The target is an N-formylglutamate amidohydrolase from Verrucomicrobiales, and the sequence shown may be a single domain of the protein.

Target sequence: MIPLLFSCEHATCAVPEAWRDLFRGHEETVESPEGWEPGALNLAQGFAIKLRIPLAHGDVTRLLIDLDAAGEERWSRFSATLTDAQRTKLIERHETKHHDVLCARATELLRHVPAVVHLMVHTTPDDSGAVVLETSSPDTPAARWADTWAHLLRQNPEPLRVETRTATLPAPTASLRLFFGPAAYSALALRVSQSFFLEGRPWRWEKLKKHLADTLAATAKELTVSQESPSSPQY

The binder is a helical minibinder of 70 residues.

Starting design: MSNKEISKEEGKLLAEAYFELAKEEGYEDVIEEAEGDYEGVLNFVIDYFSNTPKLAKNFLEEYEELKKSQ

Predicted structure:
Amino acid sequence: MIPLLFSCEHATCAVPEAWRDLFRGHEETVESPEGWEPGALNLAQGFAIKLRIPLAHGDVTRLLIDLDAAGEERWSRFSATLTDAQRTKLIERHETKHHDVLCARATELLRHVPAVVHLMVHTTPDDSGAVVLETSSPDTPAARWADTWAHLLRQNPEPLRVETRTATLPAPTASLRLFFGPAAYSALALRVSQSFFLEGRPWRWEKLKKHLADTLAATAKELTVSQESPSSPQY
Amino acid sequence: MSNKEISKEEGKLLAEAYFELAKEEGYEDVIEEAEGDYEGVLNFVIDYFSNTPKLAKNFLEEYEELKKSQ
């Protein structure tokens, strides 16, 4: 069993009908990369299909409620003026729902594996042309996944800029780590430059997506073999 | 504000454009490996372009220019 939990928090720029008036006259802003992460859902769905692992994803624009944030950082300039009652309703319907799906899926995985690696899929609005793997600490299962995956990605005969780094991960990771503990749960964030998606060459996007999915699958295979027998003979 | 919905007719044209423009750049093998068949390509282009209508417009204009040049 592959010990991966998938999520994509900024999957869509959708605005529920009940909240449409908040964004009247700002439709272009909501549809821009300020409101969501173009390509991220398409990429995450590719991983889910390739590995046969379910995807948990956001269903509203980050400008309504940001699933990667906590406290006051949940609210954009458009939703910052909402009442406490409206904010509670949005937290319950979107943030709590997403967190509960992740908790339920991690709980089921932990019945079969000793530790879960949470892969969060993002795209970034920069034009860097980079693929970035972020973890909160170098000494976690997620960090081993990030390092192995980056190594496999760099074996591409075409140049691909691949970076690994330590960073503060989005808010869902803190609550899940608190709930399950650091021995059972660690996370990494994949961040792909949106330029790969928005350049308008979908075959290049499909090639990158395939490469990321294939190397992720190879990472899973390599780390499962490495866990079986660290003292095994080399064969 | 809702995502623009792509009609079946627009989806078919986008899929046709995808195959022909990708072939022009030498990428037809990547399409076959990634999508598997026509239905897979159709599903992909509908998903890819449904949230990026400006890209869809530019993509179809590019295809019209290709058809003029044969």

The site includes the target's stretch from Phe197 to Lys207, mostly helical with a short loop at Gly200 and Arg201. Nearer the N-terminus, it takes in loop residues such as Cys13, Trp36 and Pro38 and helix residues such as Glu28 and Asn42. All structures and effects below come from a structure prediction model, and real binding may differ. Each mutant is made from the best design so far, the incumbent, and compared with it.

## Mutant 1: Met1Leu and Leu21Trp

With Met1Leu and Leu21Trp, the modelled interaction gets much weaker. In the starting design, the binder's terminal Met1 lies against target Val15, Glu27 and Val30, while Leu21 in helix 1 rests on target Trp203. The mutant has no reliable bound position. A bulky indole may not fit beside Trp203, but the effects of the two replacements cannot be separated. Neither is kept.

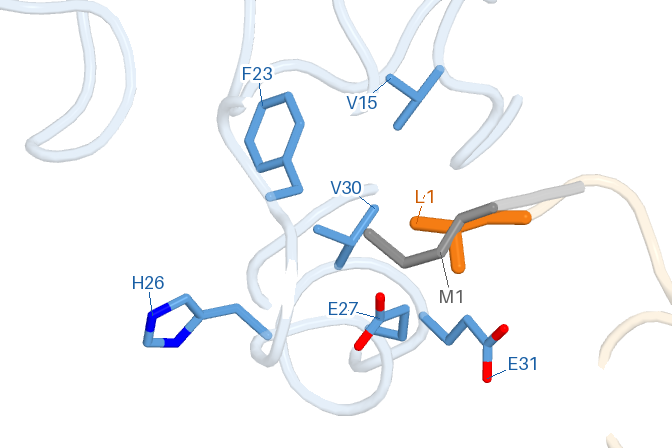
Met1Leu near target Val15, Glu27 and Val30, with the old side chain in gray, the new one in orange and target residues in blue. Throughout, dashed lines are the polar contacts of just the one model drawn; a bond that most other predictions lack is treated as absent in the text.

## Mutant 2: Ala22Val and Leu55Gly

Combining Ala22Val with Leu55Gly weakens the modelled interaction. Valine in helix 1 still touches target Trp203, as alanine does, but glycine in helix 4 gives up the leucine's contact with target Leu198. Binder Lys54 also loses its salt bridge to target Glu28, while binder Asn51 picks up target Phe197. Lost hydrophobic packing and a more flexible helix are plausible causes, though the valine may contribute. The incumbent stays.

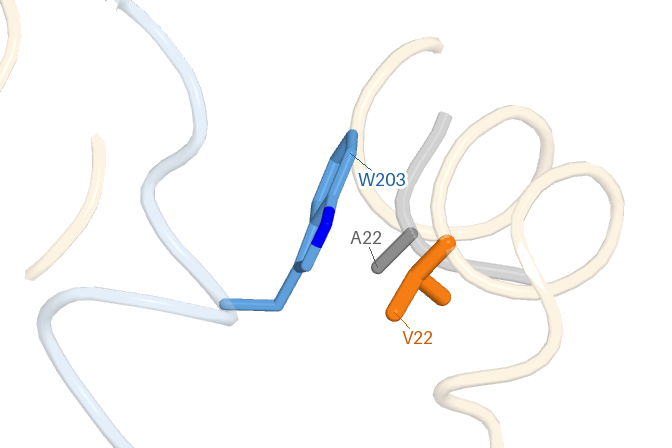
Ala22Val beside target Trp203.

## Mutant 3: Ala22Ser and Val30Leu

Ala22Ser and Val30Leu together make the modelled interaction far weaker. The original Ala22 meets target Trp203, and Val30 in binder helix 2 meets target Lys207. The mutant cannot be placed on the target with confidence. Serine brings a hydroxyl to a nonpolar contact and leucine needs more room than valine, so either could be responsible. Both are discarded.

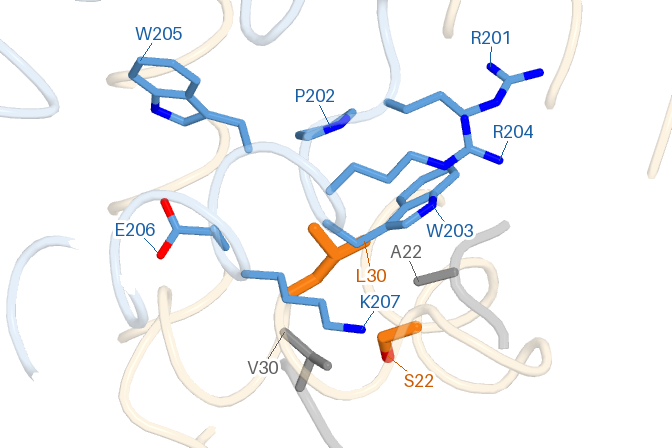
Val30Leu and Ala22Ser, overlaid on the incumbent's pose, with target residues Arg201 to Lys207.

## Mutant 4: Asn3Val

Asn3Val leaves the modelled interaction essentially unchanged. In the binder's N-terminal loop, asparagine only grazes target Thr12 and Cys13, and valine grazes Cys13 alone, which suggests a peripheral position. The salt bridge from binder Lys54 to target Glu28 disappears at no evident cost. The replacement is not adopted.

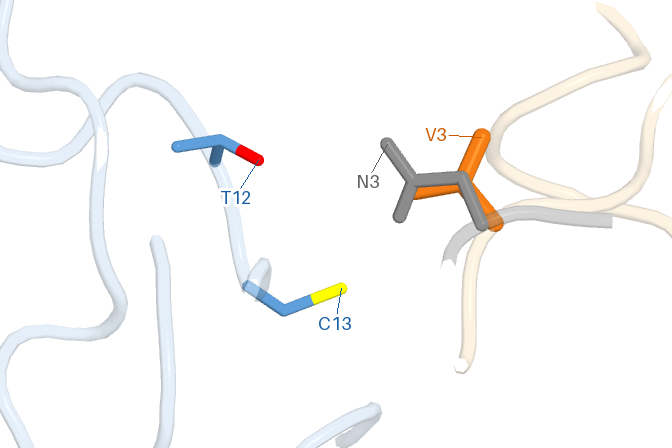
Asn3Val near target Thr12 and Cys13.

## Mutant 5: Ala22Phe

The modelled interaction weakens sharply with Ala22Phe. Alanine presents just a methyl group to target Trp203, and with phenylalanine in its place no dependable complex is predicted. The likely explanation is that helix 1 lies too close to the tryptophan to admit a ring here. The binder retains Ala22.

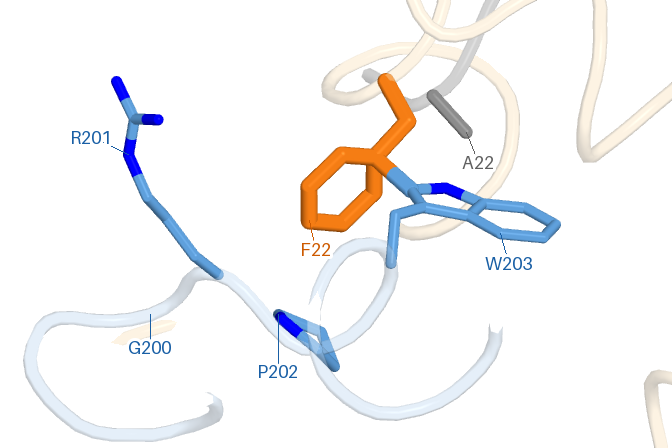
Ala22Phe with target Gly200, Arg201, Pro202 and Trp203.

## Mutant 6: Tyr18Leu and Val30Gln

The pair Tyr18Leu and Val30Gln gives a much weaker modelled interaction. Tyr18 in binder helix 1 normally covers target Pro202 and Trp203, and Val30 touches target Lys207. After the change, the binder's placement is uncertain. Leucine lacks the flat aromatic face that suits proline and tryptophan rings, but the polar glutamine could equally be at fault. The pair is dropped.

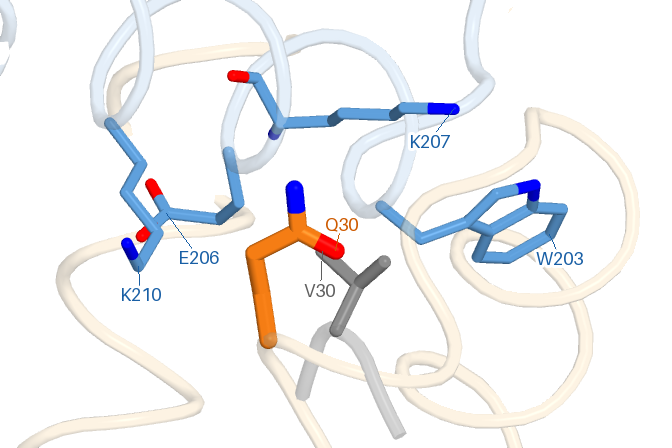
Val30Gln, overlaid on the incumbent's pose, near target Trp203, Glu206, Lys207 and Lys210.

## Mutant 7: Leu55Asp

Leu55Asp greatly weakens the modelled interaction. Leucine sits against target Leu198, whereas aspartate hardly reaches it. A short, charged side chain is probably a poor match for this nonpolar spot, and a new contact between binder Glu33 and target Lys210 does not compensate. Leu55 remains.

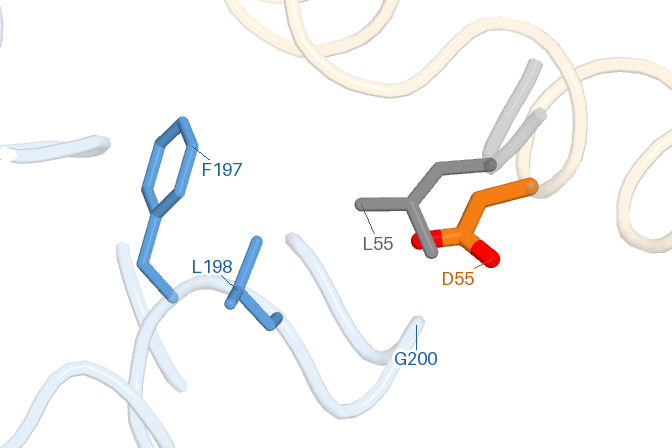
Leu55Asp with target Phe197, Leu198 and Gly200.

## Mutant 8: Phe44Tyr and Lys54Leu

Phe44Tyr with Lys54Leu makes no appreciable difference to the modelled interaction. Phe44 in binder helix 3 contacts target Pro202, Trp205 and Glu206. Tyrosine loses Trp205, keeps the others, and hydrogen bonds to Glu206 and the Pro202 backbone. Leucine at position 54 cannot form the salt bridge to target Glu28 and makes no lasting contact. Gains and losses may cancel, or both may be small. The incumbent is retained.

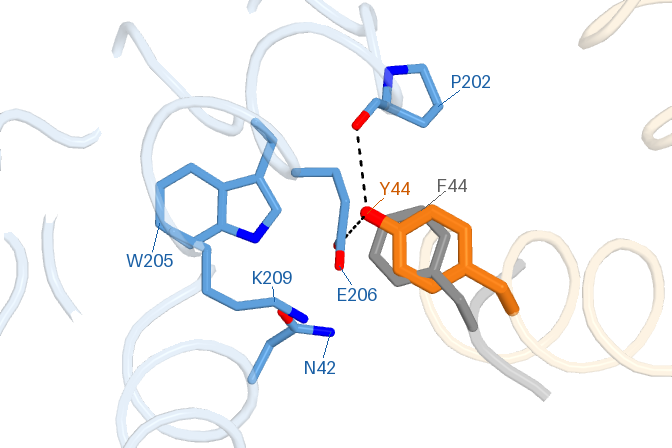
Phe44Tyr among target Asn42, Pro202, Trp205, Glu206 and Lys209.

## Mutant 9: Asn51Met

With Asn51Met, the modelled interaction becomes far weaker. Asn51 lies against target Trp36 from the loop between binder helices 3 and 4, and the methionine mutant has no well-defined docked position. The longer side chain may crowd the tryptophan or disturb a turn that asparagine supports, though the contacts do not settle this. The replacement is rejected.

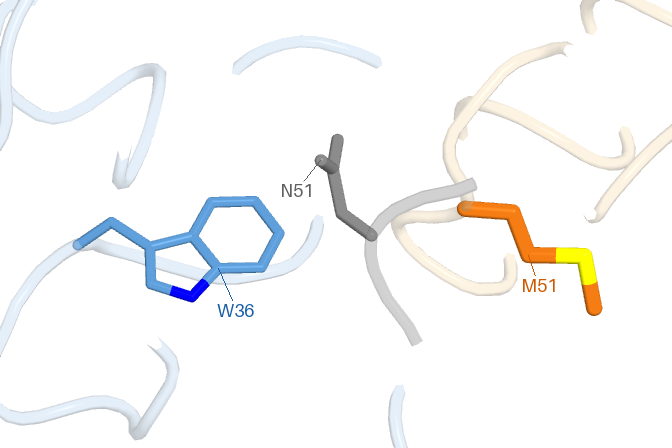
Asn51Met, overlaid on the incumbent's pose, beside target Trp36.

## Mutant 10: Leu55Tyr

A much weaker modelled interaction follows from Leu55Tyr. Tyrosine touches target Leu198 just as leucine does, so the contacts alone do not explain the loss. Taken with the aspartate result, it suggests that this position depends on leucine's size and shape as well as its nonpolar character. The starting design is still the incumbent.

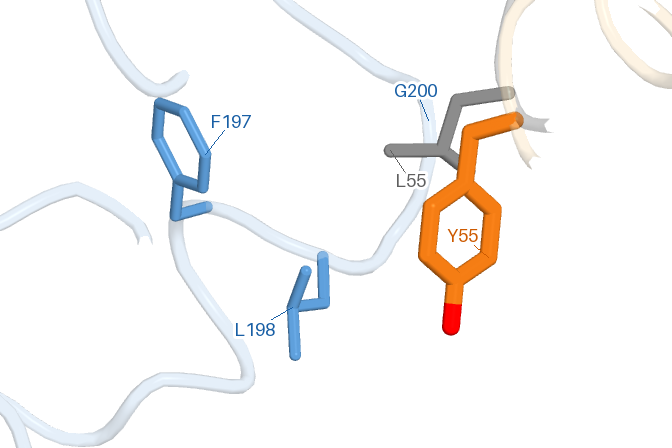
Leu55Tyr with target Phe197, Leu198 and Gly200.

## Mutant 11: Glu25Asp

With Glu25Asp, the modelled interaction gets stronger. Glutamate in binder helix 1 forms salt bridges with target Arg201 and Arg204, and both touches and hydrogen bonds to Trp203. Aspartate gives up Arg201 and preserves the rest. The shorter side chain may hold its carboxylate against Trp203 and Arg204 with less loss of flexibility. This mutant becomes the incumbent.

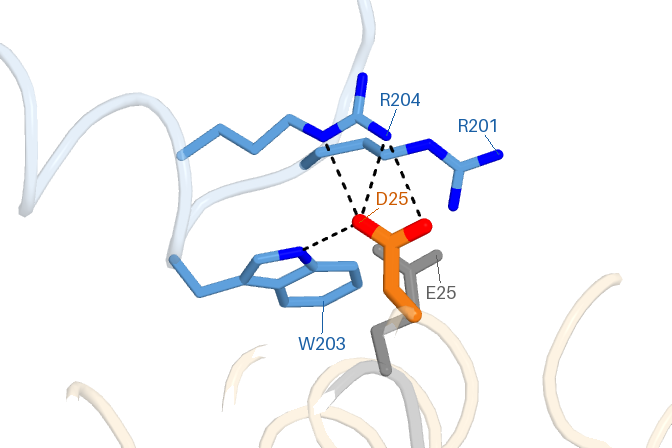
Glu25Asp with target Arg201, Trp203 and Arg204.

## Mutant 12: Leu21Val

Leu21Val makes the modelled interaction weaker. Both side chains contact target Trp203, but binder Tyr27 loses a contact that it has with target Lys207 in the incumbent. Valine is shorter and less favorable in a helix, so it may cover the tryptophan less well. Leu21 is kept.

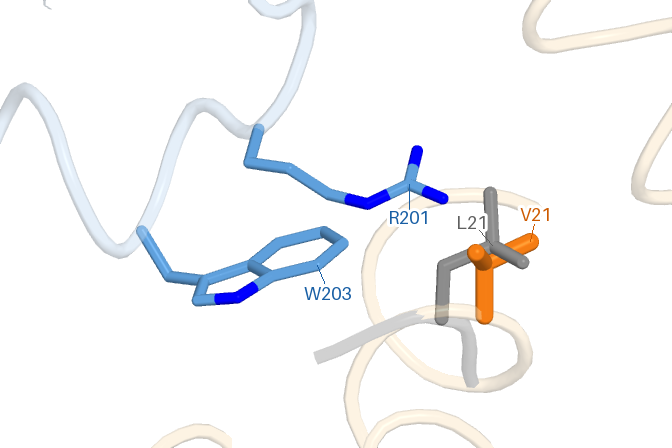
Leu21Val near target Arg201 and Trp203.

## Mutant 13: Phe44Asn

Phe44Asn strengthens the modelled interaction. Where phenylalanine contacts target Pro202, Trp205 and Glu206, asparagine touches only Glu206. Meanwhile, binder Tyr48, a turn further along helix 3, gains hydrogen bonds to the backbone of target Gly200 and Arg201. Removing the ring may let Tyr48 settle closer to that loop, which would also fit the lack of improvement in the mutant carrying Tyr44. Asn44 is carried forward alongside Asp25.

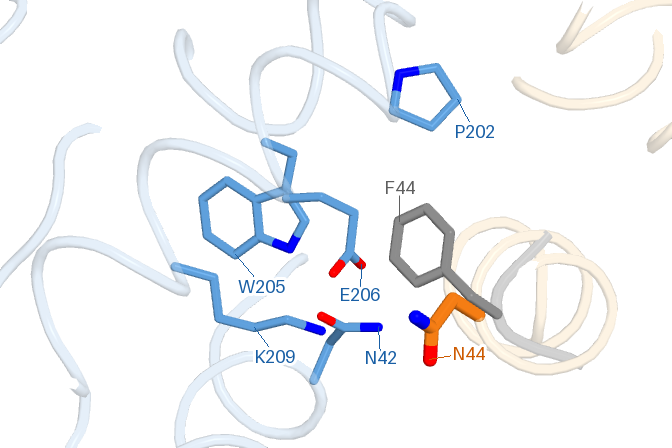
Phe44Asn among target Asn42, Pro202, Trp205, Glu206 and Lys209.

## Mutant 14: Asp25Lys and Asn51Ala

Under Asp25Lys and Asn51Ala, the modelled interaction gets much weaker. Lysine still touches target Trp203 but loses the aspartate's hydrogen bond to it and the salt bridge to Arg204. Alanine at position 51 keeps target Trp36 and adds Phe197.

The binder also shifts. Its Val30 and Glu33 now meet target Lys207 and Lys210, while its Thr52 leaves Trp36, and its Lys54 and Glu62 lose their salt bridges to Glu28 and Arg201. Repulsion between the new lysine and the target's arginines is a reasonable explanation, although the alanine may share the blame. Neither replacement is retained.

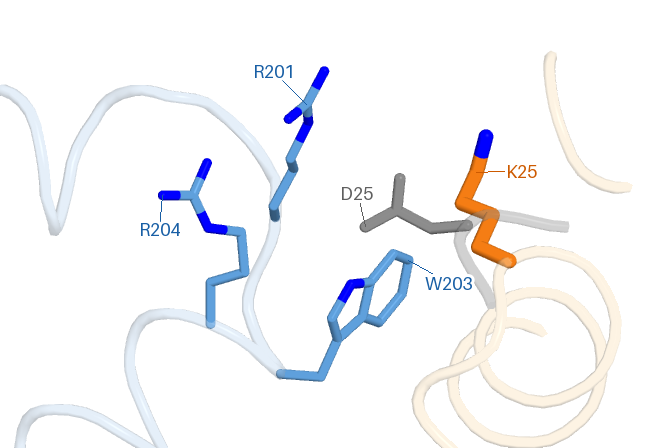
Asp25Lys with target Arg201, Trp203 and Arg204.

## Mutant 15: Phe19Ile and Thr52Met

Phe19Ile and Thr52Met together yield a stronger modelled interaction. Position 19 in binder helix 1 has no persistent target contact before or after. In the loop following helix 3, the incumbent's Thr52 touches only target Trp36, whereas methionine spans Trp36, Pro38 and Phe197. Binder Asn51 gains target Cys13, and Asn44 loses Glu206.

A long, flexible, nonpolar side chain suits this cluster of rings and may account for the gain, but an effect of Ile19 on the binder's fold cannot be excluded. Both replacements enter the incumbent.

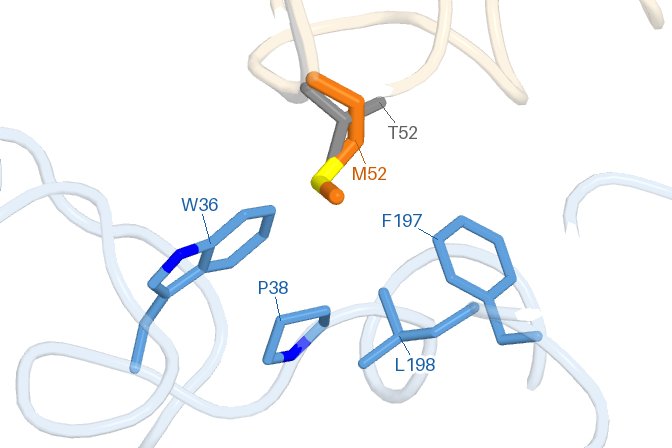
Thr52Met with target Trp36, Pro38, Phe197 and Leu198.

## Mutant 16: Phe59Thr

The modelled interaction is weaker with Phe59Thr. From binder helix 4, phenylalanine lies against target Pro202 and Trp203, while threonine merely brushes Gly200. The small polar side chain probably leaves those rings less well covered. Phe59 stays in place.

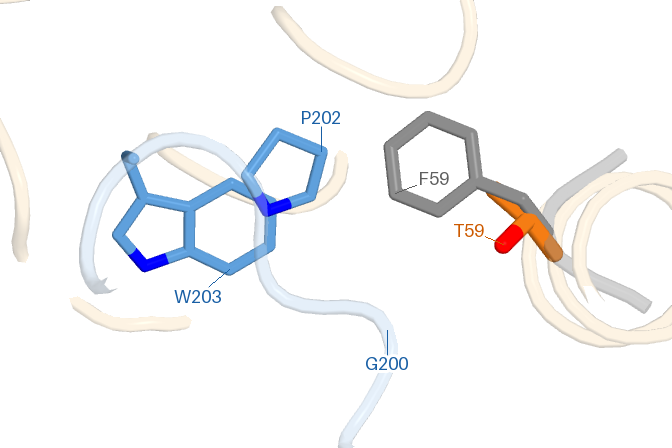
Phe59Thr near target Gly200, Pro202 and Trp203.

## Mutant 17: Leu55Phe

Leu55Phe produces a large weakening of the modelled interaction. In the current incumbent, Leu55 rests against target Gly200. Phenylalanine contacts Leu198 instead, and binder Asn51 loses target Cys13. Because phenylalanine and tyrosine both fare badly, the bulk or shape of the ring is a likelier problem than tyrosine's hydroxyl. The incumbent is unchanged.

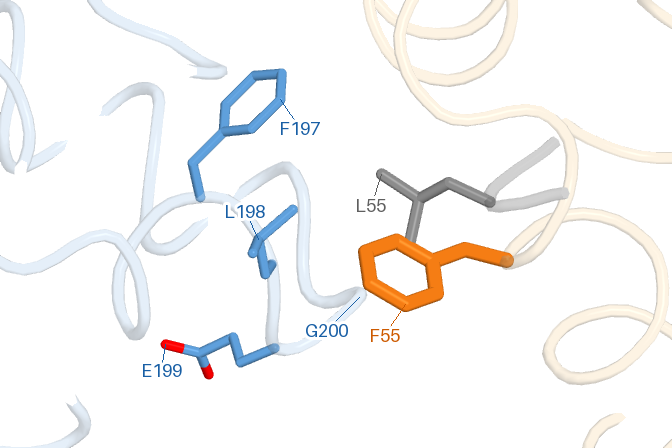
Leu55Phe with target Phe197, Leu198, Glu199 and Gly200.

## The best design

The best design overall is mutant 15, which carries Phe19Ile, Glu25Asp, Phe44Asn and Thr52Met. Its modelled interaction is much stronger than that of the starting design, and its interface is predicted with confidence.

Final sequence: MSNKEISKEEGKLLAEAYIELAKEDGYEDVIEEAEGDYEGVLNNVIDYFSNMPKLAKNFLEEYEELKKSQ

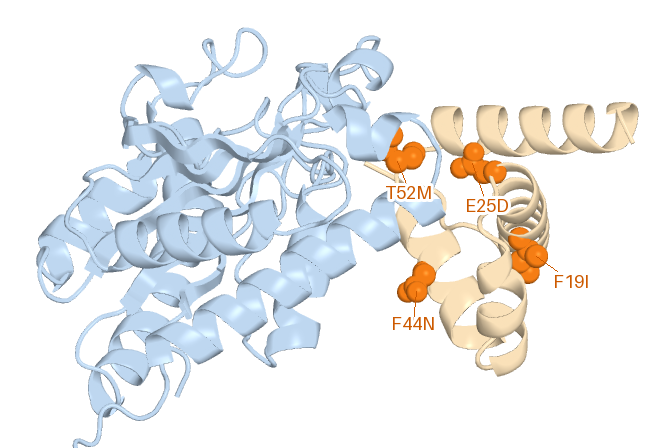
The whole final complex, with the target in pale blue, the binder in pale orange and side chains that differ from the start as orange spheres.

## What the target wants from a binder

The predictions favor close nonpolar packing around target Pro202 and Trp203, supplied by binder Tyr18, Leu21, Ala22, Tyr27, Phe49 and Phe59. Single replacements support leucine over valine at position 21, a small side chain over a ring at 22, and a ring over threonine at 59. Acidic residues complement the neighboring target arginines, with binder Asp25 pairing with Arg204 and Glu62 with Arg201. At position 25, aspartate is preferred to glutamate.

In helix 3, binder Tyr48 lies against target Phe197, Pro202 and Trp205 and hydrogen bonds to the Phe197 backbone, while Asp47 hydrogen bonds to target Asn42. Neither is tested by replacement. The nearby position 44 does better with a small polar asparagine than with phenylalanine, despite touching less of the target. In the following loop, the predictions favor Asn51 beside target Cys13 and Trp36, and Met52 across Trp36, Pro38 and Phe197, although Met52 is tested only together with Ile19. Position 55 favors leucine over every alternative tried.

The predictions argue against aromatic rings at positions 22 and 55, aspartate at 55, methionine at 51 and, less certainly, a positive charge at 25. Binder Asn3 and the salt bridge from binder Lys54 to target Glu28 appear to matter little.